# Fitting an antibody to the helical face of HigB

The surface covered by our binder was largely helical, with exposed hydrophobic side chains set among charged ones and a few loop residues alongside. It belonged to the mRNA interferase HigB of Escherichia coli O6:H1, and the binder was an antibody Fv. Every structure and binding change here was predicted by computation, not observed in an experiment.

Target sequence: MHIISKAPFEECARKYPNDALALHSLYRVIKETDFSTPEEMRTAFPNLDNFKYRNKWYVLDVGGNNLRVIAYINFVNKRFFVKHITNHAEYDKLTRYYRENKE

Starting design: VH: QVQLVQSGAEVKKPGSSVKVSCKASGGSSSLISSSWVRQAPGQGLEYLGWIFLKSGLAKYNEKFKGRVTITADKSTSTAYMELSSLRSEDTAVYYCARGRGPLVFASGDKIYWGQGTMVTVSS VL: DVVMTQSPLSLPVTLGQPASISCRSSQSLLVFDAVDALYWFQQRPGQSPRRLIYKASDRDSGVPDRFSGSGSGTDFTLKISRVEAEDVGVYYCMQQLHLLATFGQGTKLEIK

In silico complex, binder last:
Amino acid sequence: MHIISKAPFEECARKYPNDALALHSLYRVIKETDFSTPEEMRTAFPNLDNFKYRNKWYVLDVGGNNLRVIAYINFVNKRFFVKHITNHAEYDKLTRYYRENKE
Amino acid sequence: QVQLVQSGAEVKKPGSSVKVSCKASGGSSSLISSSWVRQAPGQGLEYLGWIFLKSGLAKYNEKFKGRVTITADKSTSTAYMELSSLRSEDTAVYYCARGRGPLVFASGDKIYWGQGTMVTVSS
Amino acid sequence: DVVMTQSPLSLPVTLGQPASISCRSSQSLLVFDAVDALYWFQQRPGQSPRRLIYKASDRDSGVPDRFSGSGSGTDFTLKISRVEAEDVGVYYCMQQLHLLATFGQGTKLEIK
């Protein structure tokens, strides 16, 4: 899929260097694989889940559940746009924000 | 206890095809991907390709593109590697490997190896 | 393709002495300015390969601490501080900047 920006991965890897390899593995698989549906993508990433408060937003676990990637994913045009890469505490905070600020 | 068992040794003629199987047992449902490597006698390791076991999405080393096909049968927990148009330089031990992540070798998780399958191509 | 070049290809070592294996990559393996996508494998005679090192320097589970990896970018080294008889085999560096990996040629370690 086309990853719109590498910068969120680079920033997160600097902040969490112990998770940098897991971030790279996720980045590489997504960049080099064209997933046609969420179900097909879930075969590579079993923990792929919908992000409830935004249409076409998804959540991926990284580093044995240390980090979560929130991304807009379009399976038709094969685009992957990272919105956030966070730890669990920041993820809970973002979830409350998006719940309260629905589009 | 995950175990990978490969099919037995094969002797093939040039121009024919070989299909090596790799069957998983003992909790294999958590394994996501499989990779295949080979090793010619006295030579190094060579990466053939990779597959996501449930979807069948596969990628191949460009050196072998058009001659190598990797498939999976989820009902039998078996992956297959087929090499066509065999040449004498294809004589090698063929290994399968599986992992719990999408990349078999790159994660910090355990790598599960098959025992290897000797394929001899001779006239 | 990323080409991996190992040196030496043959390494006879006296038992109990140190050993050192170099690996050079045709491209930088440093990803996200944070981690090197470089791995070391061991293959003992008659056995399947075994990963020793990931992230250039991190030992895999069950790997003795006499094995150490170092380097970054394009130049990497595997060291064995004190070679034991069980260390006989072939050692490979491997890169994974891309979904499909490539291996070095291998270094055959033998006891003199």
């Amino acid at each position: 899929m086309h990853i719109i920006s590498k910068a969120p991965f680079e920033e997160c890897a600097r902040k969490y260097p112990n998770d940098a390899l897991a971030l790279h593995s996720l980045y590489r698989v997504i960049k080099e694989t064209d997933f046609s549906t969420p179900e097909e993508m879930r075969t590579a990433f079993p923990n792929l889940d919908n992000f409830k408060y935004r249409n076409k937003w998804y959540v991926l676990d990284v580093g044995g559940n240390n980090l979560r990637v929130i991304a807009y994913i379009n399976f038709v045009n094969k685009r992957f746009f990272v919105k956030h890469i966070t730890n669990h505490a920041e993820y809970d905070k973002l979830t409350r924000y998006y719940r309260e600020n629905k589009e | 206890q995950v175990q990978l068992v490969q099919s037995g040794a094969e002797v093939k003629k040039p121009g024919s095809s070989v299909k090596v199987s790799c069957k998983a047992s003992g909790g294999s449902s958590s394994l996501i991907s499989s990779s295949w490597v080979r090793q010619a006698p006295g030579q190094g390791l060579e990466y053939l390709g990779w597959i996501f076991l449930k979807s069948g999405l596969a990628k191949y080393n460009e050196k072998f593109k058009g001659r190598v096909t990797i498939t999976a049968d989820k009902s039998t927990s078996t992956a297959y590697m087929e090499l066509s148009s065999l040449r004498s330089e294809d004589t090698a031990v063929y290994y399968c490997a599986r992992g719990r992540g999408p990349l078999v070798f790159a994660s910090g998780d355990k790598i599960y190896w098959g025992q290897g399958t000797m394929v001899t191509v001779s006239s | 393709d990323v080409v991996m070049t190992q040196s030496p290809l043959s390494l006879p070592v006296t038992l109990g002495q140190p050993a050192s294996i170099s690996c050079r990559s045709s491209q930088s393996l440093l990803v996200f300015d944070a981690v090197d996508a470089l791995y070391w494998f061991q293959q003992r005679p008659g056995q399947s390969p075994r990963r020793l090192i990931y992230k250039a320097s991190d030992r895999d589970s069950g790997v003795p601490d006499r094995f150490s990896g170092s380097g970054s970018g394009t130049d990497f080294t595997l060291k064995i501080s004190r070679v034991e008889a069980e260390d006989v085999g072939v050692y490979y560096c491997m890169q994974q900047l891309h979904l499909l990996a490539t291996f070095g040629q291998g270094t055959k370690l033998e006891i003199k």

Residues were numbered sequentially along each chain, without an antibody numbering scheme.

## 1. Light-chain F32N/V35H

For light-chain F32N/V35H, the predicted change in binding from the start was a large decrease. In CDR-L1, the phenylalanine had lain against target K6, F9, E10, A13, L23, H24 and Y27, and the valine against target A20 and L21. Polar replacements may have suited this partly hydrophobic patch poorly, but the mutant could not be placed reliably, so its contacts remained unknown.

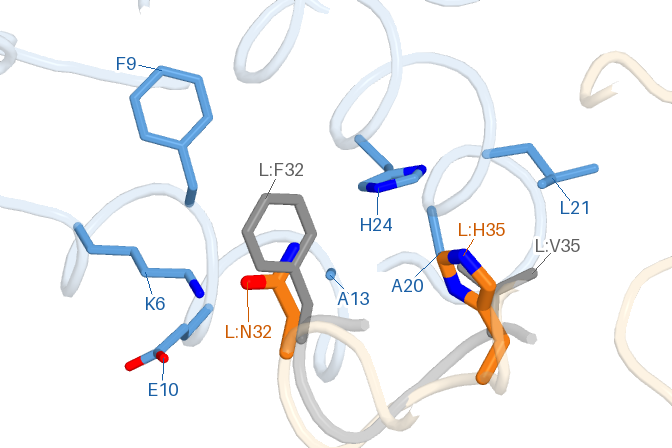
Light-chain F32N/V35H, with old side chains in gray, new ones in orange, and target residues including F9, A13, L21 and H24 in blue. In every panel, a dashed line is a polar contact in that particular model; the text counts only contacts that most of the models share.

## 2. Light-chain F32L/K55L

The light-chain F32L/K55L mutant was expected to bind far less avidly than the start. Light-chain L32 kept much of the ring's footprint but missed target K6 and Y27, while light-chain L55 touched target L21 as the lysine had. Light-chain V35 let go of that same leucine. Reduced packing may have outweighed a new salt bridge from light-chain D33 to target R14.

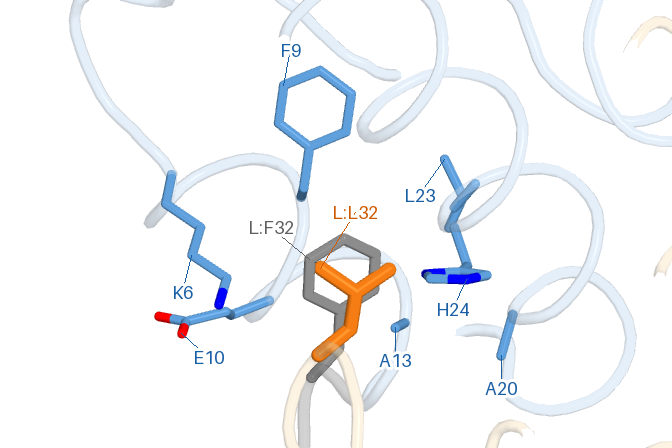
Light-chain F32L among target K6, F9, E10, A13, L23 and H24.

## 3. Heavy-chain F52Q and light-chain Q96T

Heavy-chain F52Q with light-chain Q96T made for a far looser predicted binder than the start. The CDR-H2 ring had covered target V29, F35 and A44; glutamine reached only A44, hydrogen-bonding to its backbone. The light-chain threonine replaced a glancing contact at target H24 with a backbone hydrogen bond to R28. Heavy-chain I32 and K54 also lost their packing, suggesting that the new polar contacts could not repay the lost burial.

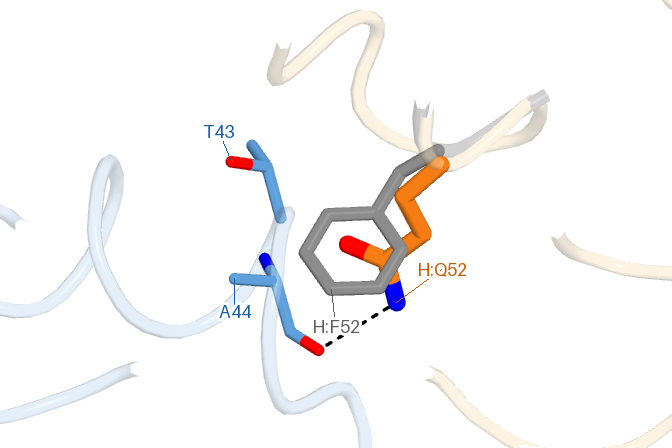
Heavy-chain F52Q beside target T43 and A44, with the old binder laid onto the new pose.

## 4. Heavy-chain F52L and light-chain A34V

With heavy-chain F52L and light-chain A34V present, the binder's hold was predicted to tighten over the start. Leucine gave up target V29 but, unlike glutamine, stayed against both F35 and A44. Valine kept target A13 and extended to R14, while heavy-chain P102 gained target A44 and F45. Better nonpolar fit was a reasonable explanation, though neither mutation was tested alone. Both were carried forward.

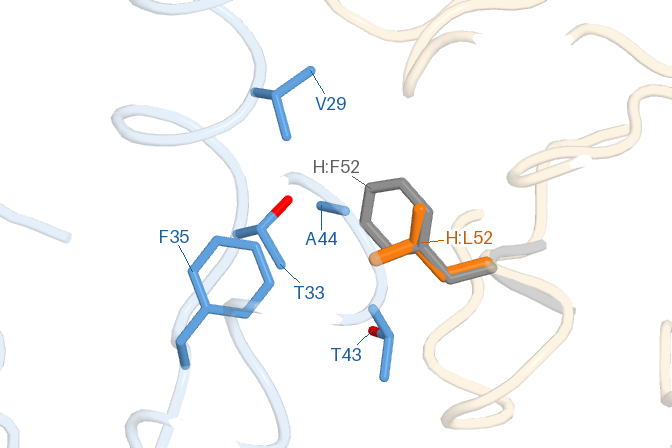
Heavy-chain F52L near target V29, F35 and A44.

## 5. Heavy-chain I32W and light-chain L97D

After heavy-chain I32W and light-chain L97D, the modelled interface was far less stable than in the best design so far, mutant 4. Aspartate kept the backbone hydrogen bond to target R28 and added a salt bridge there, plus hydrogen bonds to H24. Tryptophan, however, held target P46 while losing A44, and CDR-H2 lost contacts with target E32, F35 and T43. Perhaps the bulky ring had unsettled the neighbouring loop.

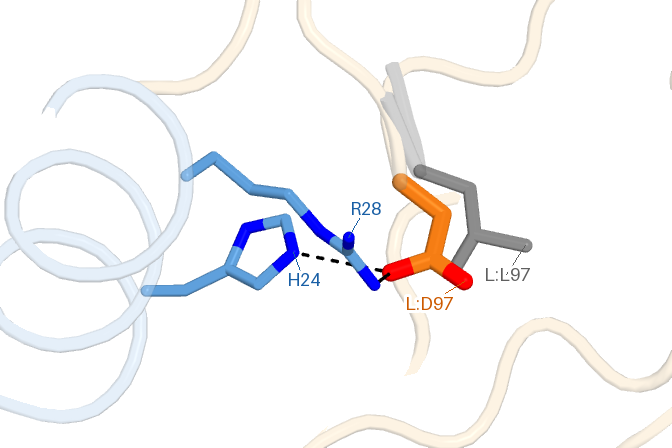
Light-chain L97D with target H24 and R28.

## 6. Light-chain D36N/L99T

For light-chain D36N/L99T, the computed change in binding was a slight increase over mutant 4. Light-chain position 36 made no lasting contact either way. The CDR-L3 threonine kept leucine's packing and backbone hydrogen bond at target E32, added a side-chain hydrogen bond there, and touched R28 and V29. Its hydroxyl and methyl groups seemed suited to this mixed surface. Both mutations were kept.

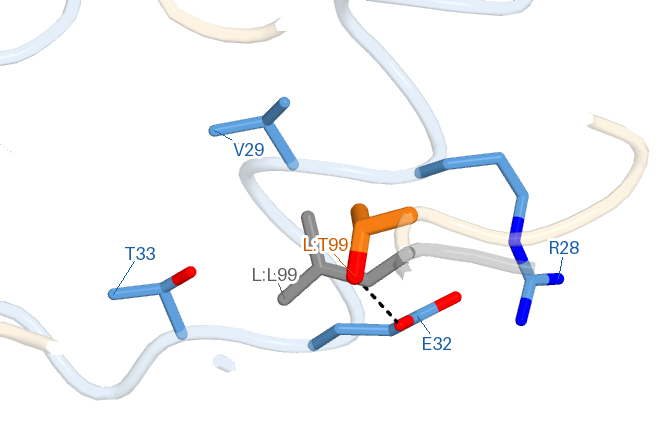
Light-chain L99T beside target R28, V29, E32 and T33.

## 7. Heavy-chain L57I and light-chain A37V

The mutant with heavy-chain L57I and light-chain A37V was expected to bind slightly more avidly than mutant 6. Isoleucine retained target F35 and E40 and added T33. Valine rested against target H24, which alanine had only grazed. These small packing gains may have offset the loss of a hydrogen bond from light-chain K55 to the target N18 backbone. This pair also went forward.

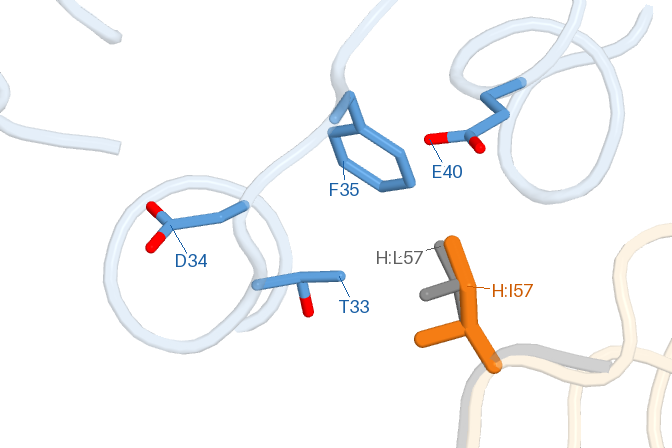
Heavy-chain L57I alongside target T33, D34, F35 and E40.

## 8. Heavy-chain I57K and light-chain T99L

Heavy-chain I57K with light-chain T99L gave a looser predicted binder than the best design so far, now mutant 7. Lysine kept the isoleucine's partners, adding a salt bridge to target E40 and a hydrogen bond to the D34 backbone. Leucine surrendered target R28, V29 and the side-chain hydrogen bond to E32. Stripping water from a charge beside target F35 may have cost more than the salt bridge returned.

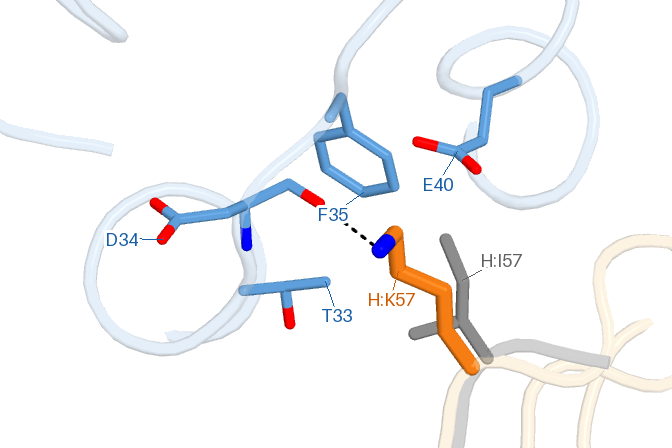
Heavy-chain I57K with target T33, D34, F35 and E40.

## 9. Heavy-chain L52T/K59Y

With heavy-chain L52T/K59Y in place, the hold was predicted to loosen relative to mutant 7. Tyrosine preserved the lysine's contacts with target E32 and added packing and hydrogen bonds at T33. Threonine kept target A44 but lost F35. As with glutamine earlier, a polar residue here had left an aromatic surface less covered, a possible source of the loss.

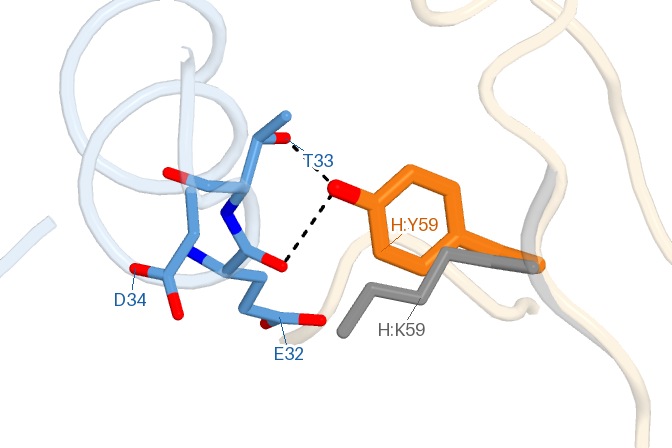
Heavy-chain K59Y next to target E32, T33 and D34.

## 10. Heavy-chain L52F and light-chain F32R

After heavy-chain L52F and light-chain F32R, the modelled interface was about as stable as that of mutant 7. The restored heavy-chain ring regained target V29. Arginine lay along target F9, E10 and A13 but lost K6, L23 and H24. A gain may have cancelled a loss, or both mutations may have been tolerated. Neither was adopted.

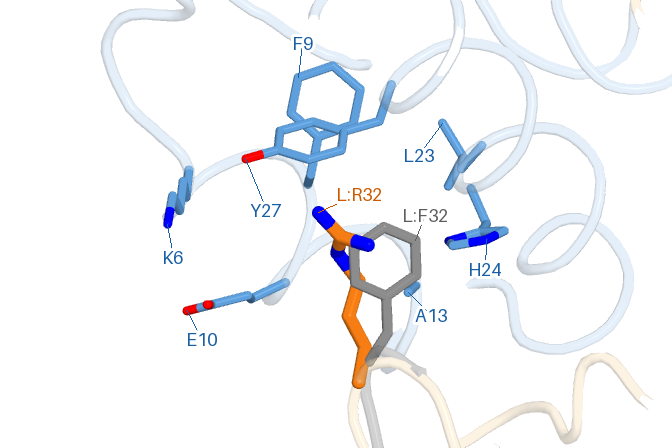
Light-chain F32R among target K6, F9, E10, A13, L23 and H24.

## 11. Heavy-chain S30R and light-chain T99L

For heavy-chain S30R with light-chain T99L, the predicted change in binding was essentially none, and mutant 7 stayed. Neither serine nor arginine engaged the target steadily. Leucine again shed the threonine's extra contacts, while CDR-H3 picked up target L21 and F45. This suggested that the threonine's advantage was modest, and that the lysine had been the larger problem in mutant 8.

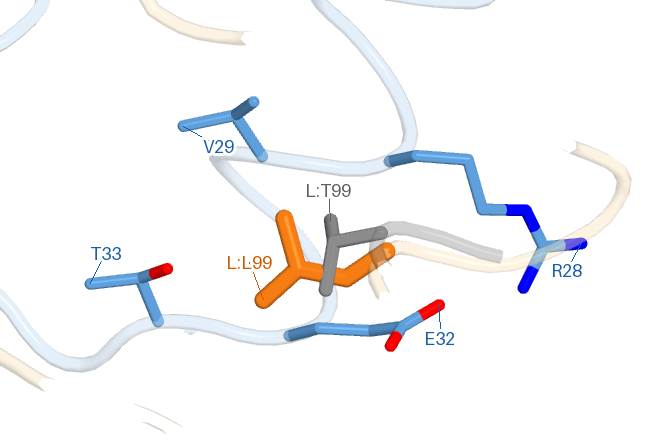
Light-chain T99L near target R28, V29, E32 and T33.

## 12. Heavy-chain A106S/D109G

The heavy-chain A106S/D109G mutant was expected to bind much as the best design so far did. Serine, like alanine, only brushed target L21 and S25, and neither aspartate nor glycine made a persistent contact. These CDR-H3 positions appeared peripheral, and the mutations were left behind.

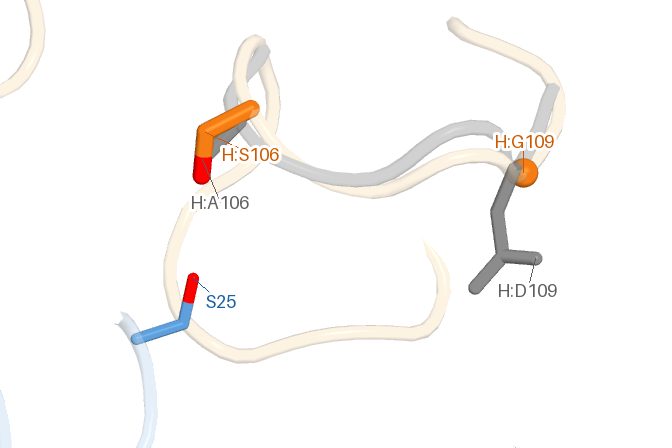
Heavy-chain A106S/D109G with target S25.

## 13. Heavy-chain P102L and light-chain V34E

Heavy-chain P102L with light-chain V34E made the binder looser than mutant 7 in the prediction. Where proline had touched only target V29, leucine also reached S25, L26 and F45. Glutamate traded target R14 and A20 for A13 and P17. Meanwhile, heavy-chain I32 and L52 lost packing, and light-chain D33 came close to the like charge of target E10. Either disturbance could have outweighed the leucine's wider reach.

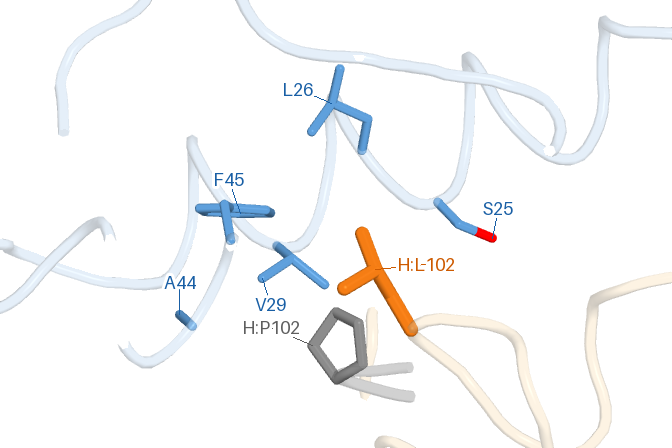
Heavy-chain P102L among target S25, L26, V29, A44 and F45.

## 14. Light-chain F32Q/T99G

With light-chain F32Q/T99G present, the computed hold loosened relative to mutant 7. Glutamine hydrogen-bonded to the target E10 backbone but no longer reached K6 or L23. Glycine made backbone hydrogen bonds to target R28 and E32, yet had no side chain to replace the threonine's packing. Thinner coverage at both sites, along with lost heavy-chain contacts, probably contributed.

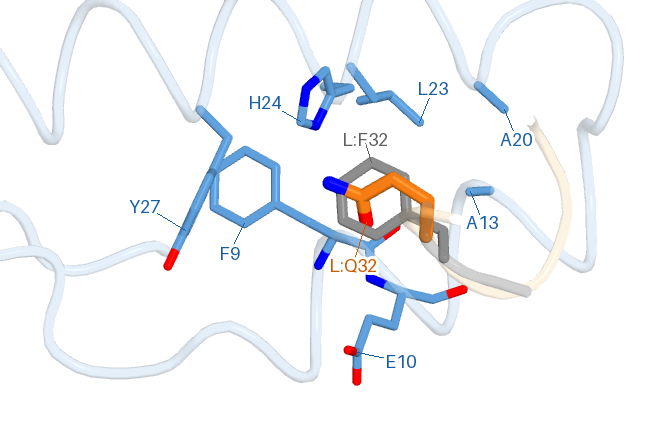
Light-chain F32Q beside target F9, E10, A13, L23 and H24.

## What the target asked of a binder

The best design overall was mutant 7, predicted to bind far better than the start. It carried heavy-chain F52L/L57I and light-chain A34V/D36N/A37V/L99T.

Final design: VH: QVQLVQSGAEVKKPGSSVKVSCKASGGSSSLISSSWVRQAPGQGLEYLGWILLKSGIAKYNEKFKGRVTITADKSTSTAYMELSSLRSEDTAVYYCARGRGPLVFASGDKIYWGQGTMVTVSS VL: DVVMTQSPLSLPVTLGQPASISCRSSQSLLVFDVVNVLYWFQQRPGQSPRRLIYKASDRDSGVPDRFSGSGSGTDFTLKISRVEAEDVGVYYCMQQLHTLATFGQGTKLEIK

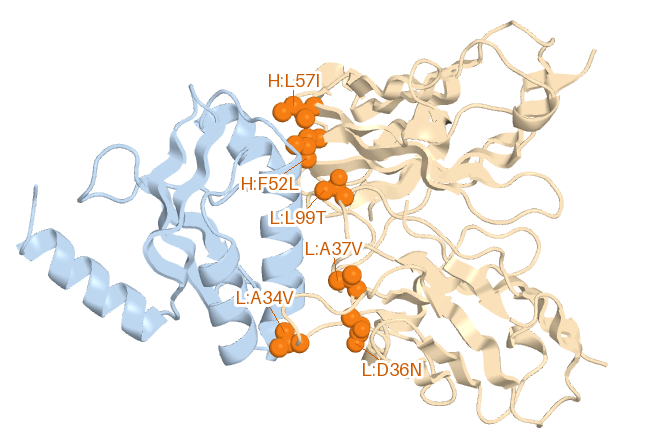
The final complex, with the target in pale blue, the binder in pale orange and side chains that differ from the start as orange spheres.

Because mutations came in pairs, the lessons for single positions remained inferences. On the heavy chain, the predictions favored hydrophobic side chains over target F35, A44 and P46: isoleucine at 32, leucine or phenylalanine at 52, and isoleucine at 57.

On the light chain, they favored compact valines at 34, 35 and 37 against target R14, A20, L21 and H24. CDR-L3 supplied hydrogen bonds to target H24, R28 and E32, with a mild preference for threonine at light-chain 99. Phenylalanine gave the broadest coverage at light-chain 32, although arginine was tolerated in one pairing.

The predictions went against designs with polar residues at heavy-chain 52, lysine at heavy-chain 57, extra bulk at heavy-chain 32 or 102, or acids at light-chain 34 or 97. Above all, they favored preserving hydrophobic packing and extending it in small steps over trading it for new salt bridges or hydrogen bonds.